The binder in this design run covered a surface of a Fusobacterium thioesterase family protein where helices lie beside a stretch of strand, with charged residues set among nonpolar ones and the chain's C-terminal tail at the edge. The binder was a nanobody, numbered here sequentially along its chain rather than by an antibody scheme. Every structure and binding effect described is a computational prediction, not a measurement.

Target: MKDGLKEGMKLTHTKIVGSEETAAKIASGTLEVYGTPYLVAFMEKTSLDIVAPFLDENESTVGIAMNMKHLRANKVGDEISCESTLVKIEGRKLTFEVKAMYKDIVIGEGVHERFVIDVNKFLSKLN

Starting nanobody: QVQLVESGGGLVQPGGSLRLSCAASRSLSDFWLVGWYRQAPGKERESVASHLDNDKTFYADSVKGRFTISRDNAKNTVYLQMNSLKPEDTAVYYCTTALRRSTDLSWGQGTQVTVSS

Predicted complex (target, then binder):
């Protein structure tokens, strides 16, 4: 890892809820609301993007835990945001606090953990 | 539960091109890694190309500059464009994915690529 990653670093992403991101796409129901797995992915993406500028070429991170609540429903077309804050660095283990918003309403929040990996080493061990 | 279905394999002459496709049974946003492995006769399986959720791509040295991994999130499909094919590219090609917060790979059934005159 390059120097400069520090506790307290934050990043906010925004996105429009897409038609391919609904609960109906992952369940037998007909509800056209933003699915929790997509919110989790958005929280993970926001978190990993804090770290990305500090990774060496052969490094990446992998999520190892997500403890979150999905507090409110959103429809296709809603503009949502996620703020991630790097709150702890323990060697290769990184802990983030994540909060997703719709307008001024918290729609999800939680704690996310990621681990820094050597990608080529990881890929060579998966057979 | 992840199901992966590969297509696009076949017989091609050296120097030719093929495009492999992999349809996933769930959104590609569920994966932190999508990729392709191959296994040639008598050899161990090897990573060919991978696309990670940080947008980095990784290629085996033997395919760099010739193969390109890409994805279509709307179709839940991963592609491998294979150009300038060589006989040593002959193998069964497997689509692979890893779900977020898992290091276990899911595997397709494989598609045969044969490069022969």
């Amino acid at each position: 890892m390059k120097d400069g990653l520090k506790e307290g670093m934050k990043l906010t992403h925004t996105k429009i809820v897409g038609s391919e991101e609904t609960a109906a796409k992952i369940a037998s129901g007909t509800l056209e609301v933003y699915g929790t797995p997509y919110l989790v992915a958005f929280m993970e993406k926001t978190s990993l993007d804090i770290v990305a500028p500090f990774l060496d070429e052969n490094e990446s991170t992998v999520g190892i835990a997500m403890n979150m609540k999905h507090l409110r429903a959103n429809k296709v077309g809603d503009e949502i945001s996620c703020e991630s804050t790097l709150v702890k660095i323990e060697g290769r283990k990184l802990t983030f606090e994540v909060k997703a918003m719709y307008k001024d309403i918290v729609i999800g929040e939680g704690v996310h953990e990621r681990f820094v990996i050597d990608v080529n080493k990881f890929l060579s061990k998966l057979n | 539960q992840v199901q992966l279905v590969e297509s696009g394999g076949g017989l091609v002459q050296p120097g030719g091109s093929l495009r492999l496709s992999c349809a996933a049974s769930r959104s590609l946003s569920d994966f932190w890694l999508v990729g392709w492995y191959r296994q040639a006769p008598g050899k161990e399986r090897e990573s060919v190309a991978s696309h990670l959720d940080n947008d980095k791509t990784f290629y085996a040295d033997s395919v760099k500059g010739r193969f390109t991994i890409s994805r279509d999130n709307a179709k839940n499909t991963v592609y491998l464009q294979m150009n300038s094919l060589k006989p040593e590219d002959t193998a069964v090609y497997y689509c692979t994915t890893a779900l977020r917060r898992s290091t276990d790979l899911s595997w397709g059934q494989g598609t045969q690529v044969t490069v022969s005159s």

The first variant, D53Y with K56R and R100W, was predicted to hurt binding badly and had no reliable pose. The binder's Asp53 (CDR2) and Arg100 (CDR3) had formed salt bridges with target Arg114 and Glu44 respectively, while its Lys56 (CDR2) hydrogen-bonded to the backbone of target Asp56, Glu57 and Glu59. Swapping two charges for bulky rings may have cost both pairing and fit.

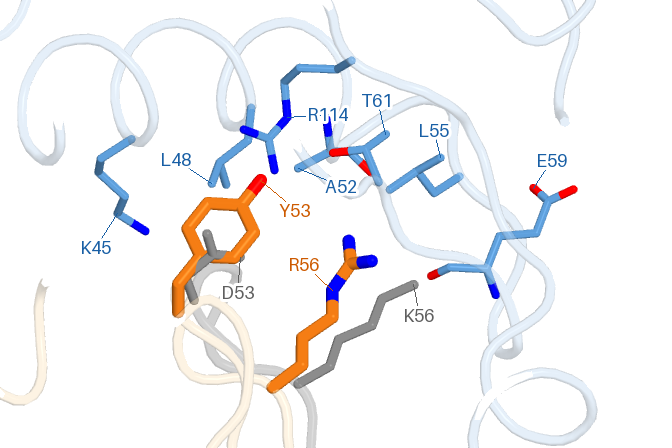
D53Y and K56R overlaid on the earlier pose near target Lys45, Glu59 and Arg114, with old side chains gray, new ones orange and target residues blue. The close-ups each come from a single predicted structure, whose polar contacts are dashed; the description keeps to bonds found in a majority of the models.

N54S with R101G weakened predicted binding. In CDR2, Ser54 rested against target Leu48, whereas Asn54 had hydrogen-bonded to target Ser60. In CDR3, Arg101 had paired with target Glu44 and lain along the strand from Gly63 to Met66. Glycine only grazed Gly63, so the vacated surface probably mattered.

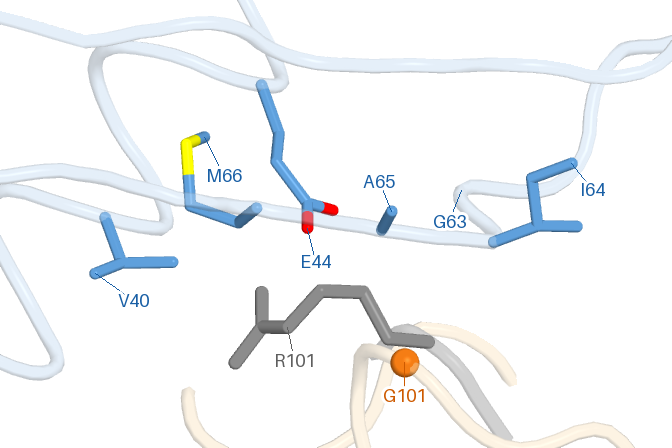
R101G beside target Glu44 and Gly63 to Met66.

Following L52F, N54D and R100Y, the target was expected to be bound far worse than by the running best. No dependable pose emerged. The binder's Leu52 (CDR2) had touched target Val119, where a ring might crowd, and tyrosine could not reproduce Arg100's salt bridge.

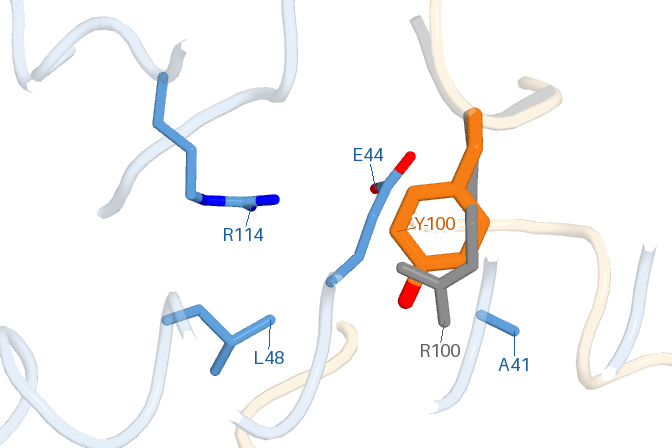
R100Y overlaid on the earlier pose near target Ala41, Glu44 and Arg114.

A quick pass on R101G with L105F predicted a large loss of binding. The binder's Leu105 (CDR3) had leaned on target Leu126, and glycine again removed the side chain covering the strand. Unlike the earlier glycine variant, this one never settled into a pose, so the accompanying edits apparently mattered too.

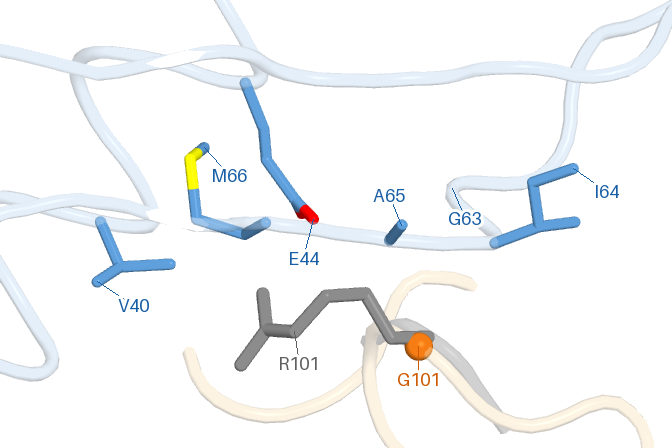
R101G near target Val40, Glu44 and Met66.

K56D with L105M sharply weakened predicted binding, leaving the placement uncertain. Aspartate could not donate Lys56's side-chain hydrogen bonds and would have faced an acidic target loop. Repulsion seemed likely, although methionine might also have disturbed the contact with target Leu126.

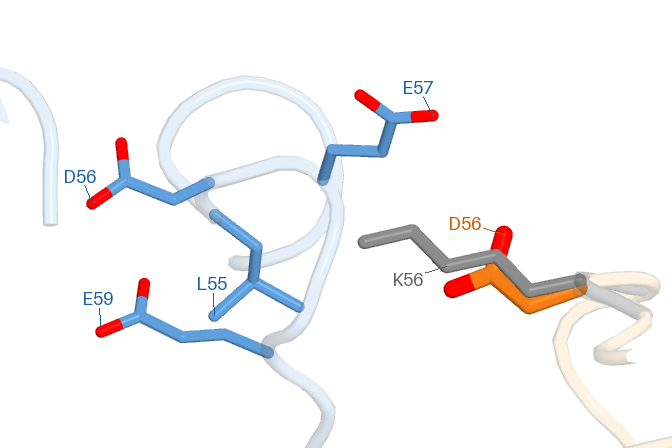
K56D overlaid on the earlier pose beside target Asp56, Glu57 and Glu59.

With D55L, F58S and R100K, the target was predicted to be held much more weakly, and no trustworthy pose was found. In CDR2, the edits removed Asp55's salt bridge to target Lys45 and the Phe58 ring that lay on target Val119. Keeping a positive charge at binder position 100 was not enough in this company.

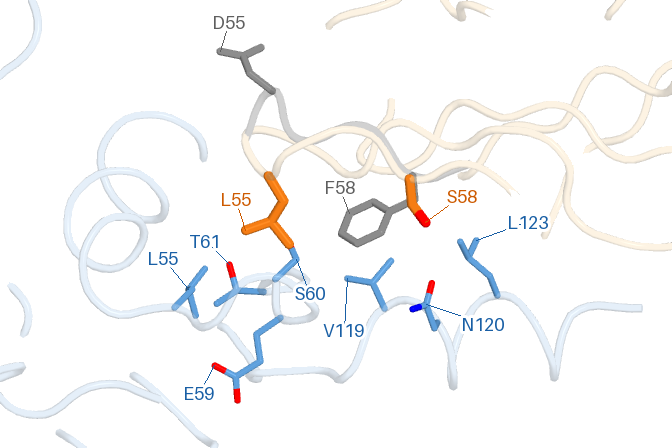
F58S and D55L overlaid on the earlier pose near target Glu59, Val119 and Leu123.

R101W alone appeared very damaging to predicted binding. The pose became unreliable, and here a single edit was responsible. Tryptophan gave up the salt bridge to target Glu44, and its rigid double ring may have been too large to lie along the strand.

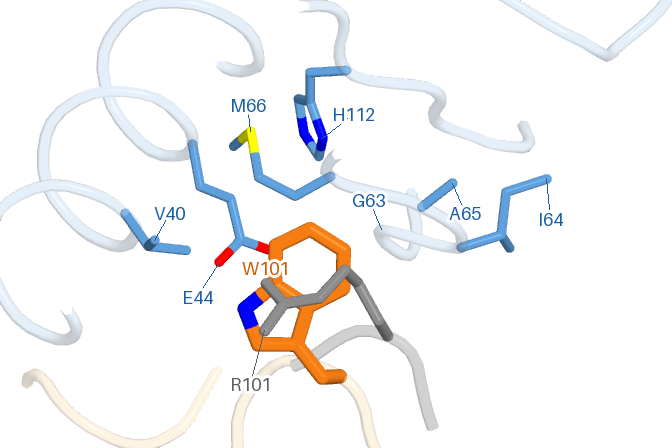
R101W among target Val40, Glu44, Met66 and His112.

S29I strengthened predicted binding and became the running best. In CDR1, Ser29 had only brushed target Tyr38 and Ala41, whereas isoleucine packed against both. Covering this nonpolar helical patch apparently outweighed losses in CDR2, including Asp55's salt bridge to target Lys45 and Asp53's contact with target Leu48.

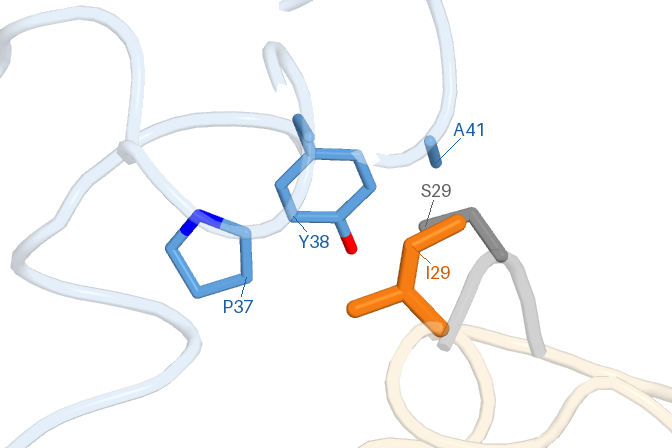
S29I beside target Pro37, Tyr38 and Ala41.

Following R100Y and R101S, modelled binding fell far below the running best, with no clear pose. Both binder arginines had paired with target Glu44. The edits left that acid without either partner, and serine was probably too short to cover the strand.

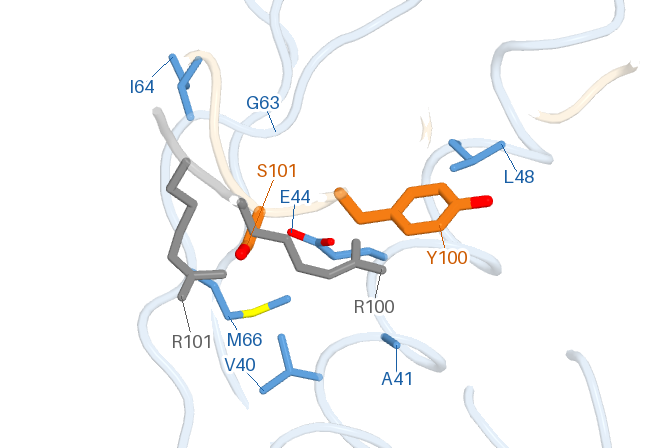
R101S and R100Y near target Ala41, Glu44 and Gly63.

A quick pass on L99A with R101F predicted improved binding, and both edits were carried forward. Binder position 99 made no lasting target contact before or after. Phe101 gave up the salt bridge but packed on target Glu44, kept the strand contacts and reached Val40, while the binder's Arg100 still paired with Glu44. A single ring seemed to suit this site, though L99A could have helped by reshaping CDR3.

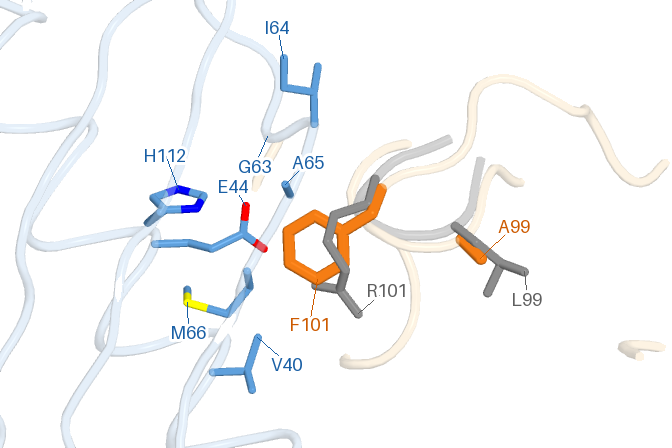
R101F and L99A near target Val40, Glu44 and Gly63 to Met66.

I29S, R100Y and F101S together greatly weakened predicted binding, and the pose was no longer credible. The serines stripped away nonpolar bulk that had covered target Tyr38 and the strand, while tyrosine removed the remaining salt bridge to target Glu44.

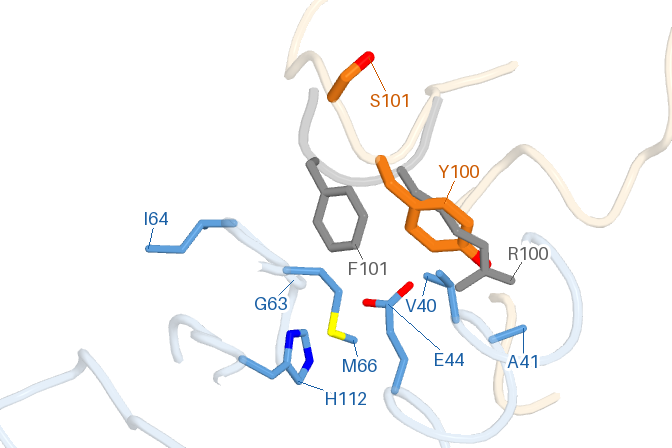
F101S and R100Y overlaid on the earlier pose near target Val40, Glu44 and Met66.

After R100D and F101P, the target was expected to be bound far less well. No firm pose resulted. Aspartate would have put a negative charge beside target Glu44, and proline would have both uncovered the strand and constrained the CDR3 backbone.

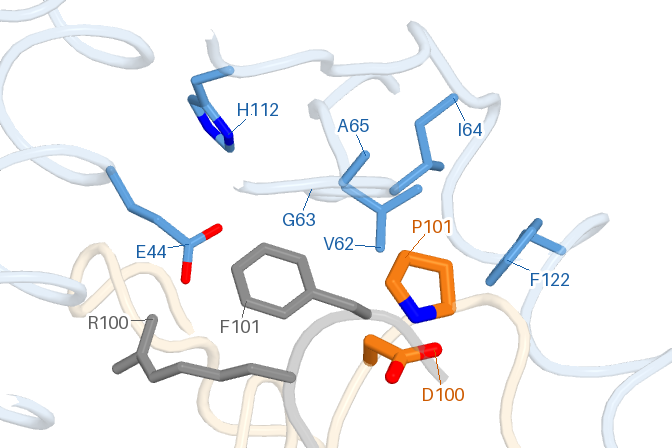
F101P and R100D overlaid on the earlier pose near target Glu44, Gly63 and Ile64.

The combination of I29S, D30S and F101S looked very harmful to predicted binding and produced no convincing pose. The binder's Asp30 (CDR1) had scarcely reached target Pro37, so losing the packing of Ile29 and Phe101 was the likelier cause. Retaining Arg100 did not compensate.

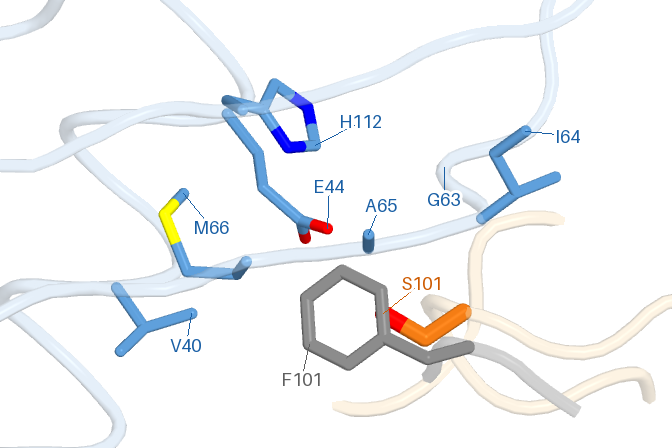
F101S near target Val40, Glu44 and Met66.

D55G with A99P weakened predicted binding. The binder's Asp55 had regained its salt bridge to target Lys45 in the running best, and glycine made no steady contact. Pro99, like Ala99, stayed off the target, but the binder's Ile29 lost touch with target Pro37. Either the missing charge or altered loop shapes could have been responsible.

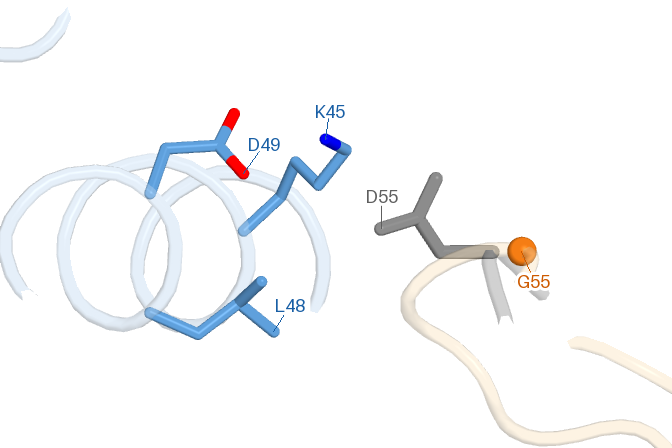
D55G near target Lys45, Leu48 and Asp49.

Following F58Q, R100Q and F101E, the target was predicted to be bound far worse, without a dependable pose. Polar side chains replaced the rings that had covered target Val119 and the strand. The binder also lost its positive charge beside target Glu44 and gained an acid there, a probable mismatch.

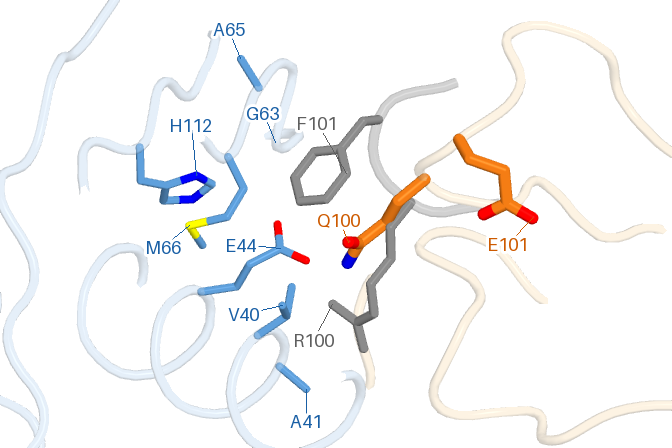
F101E and R100Q overlaid on the earlier pose near target Val40, Glu44 and Met66.

A quick pass on N54D, A98V and L105F predicted stronger binding, making this variant the running best. The binder's Asn54 had by then drifted out of steady contact, whereas Asp54 packed on target Leu48 and hydrogen-bonded to Ser60. Phe105 traded target Leu126 for Phe122, a plausible aromatic pairing, and kept Asn127. Position 98 in CDR3 made no lasting contact as alanine or valine. Credit could not be divided, but N54D and L105F had each appeared in a badly weakened variant, showing how a combination can hide a usable edit.

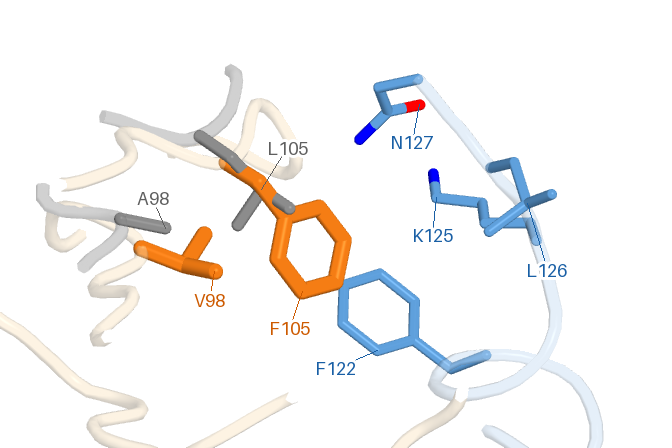
L105F and A98V near target Phe122, Leu126 and Asn127.

S27V, I29Y and F101M weakened predicted binding. In CDR1, Val27 kept serine's contact with target Ile26 and added Tyr38, but Tyr29 lost isoleucine's contact with target Ala41. Met101 still followed the strand and reached target His112, yet lacked Phe101's packing on Val40 and its backbone hydrogen bond to Gly63. The new contacts apparently did not repay those losses.

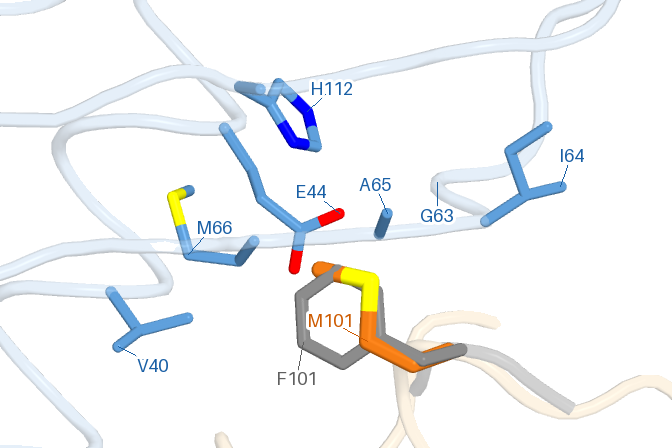
F101M among target Val40, Glu44, Gly63 and His112.

The best design overall carried S29I, N54D, A98V, L99A, R101F and L105F. It had a confidently modelled interface and was predicted to bind far better than the starting nanobody.

Final nanobody: QVQLVESGGGLVQPGGSLRLSCAASRSLIDFWLVGWYRQAPGKERESVASHLDDDKTFYADSVKGRFTISRDNAKNTVYLQMNSLKPEDTAVYYCTTVARFSTDFSWGQGTQVTVSS

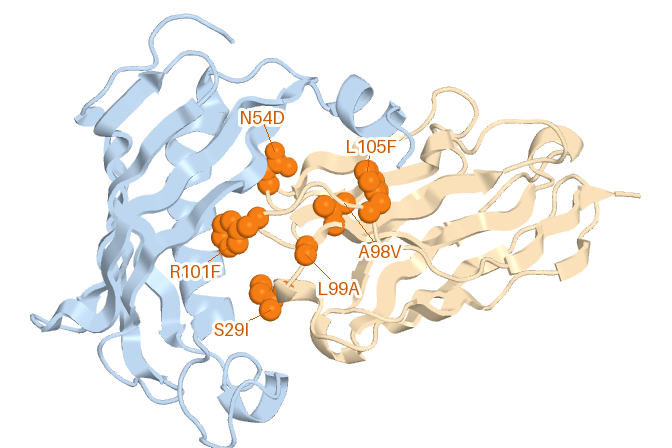
The whole final complex, with the target pale blue, the binder pale orange and side chains that differ from the start as orange spheres.

The predictions favored a binder that covered this target's nonpolar patches with closely fitting side chains. Isoleucine at binder position 29, against target Tyr38 and Ala41, was the only gain traced to a single edit. At position 101, the best design laid phenylalanine across target Val40 and the Gly63 to Met66 strand. Tryptophan there was harmful by itself, and variants carrying small, acidic or methionine residues all fell short. The binder's Trp32, Leu33, Thr103 and Phe105 gathered around target Phe122, while its Leu52 and Phe58 covered target Val119.

Among polar contacts, the predictions favored keeping binder Arg100 opposite target Glu44, since every variant replacing it fared far worse, though always alongside other edits. The best design also placed binder Asp54 at target Ser60, and kept hydrogen bonds from its Lys56 and framework Tyr37 to the backbone of target Glu59 and Leu123 respectively. The changes to avoid, on these predictions, were oversized rings at position 101, shrinking the nonpolar anchors and, more tentatively, adding acids that face target Glu44 or the acidic loop.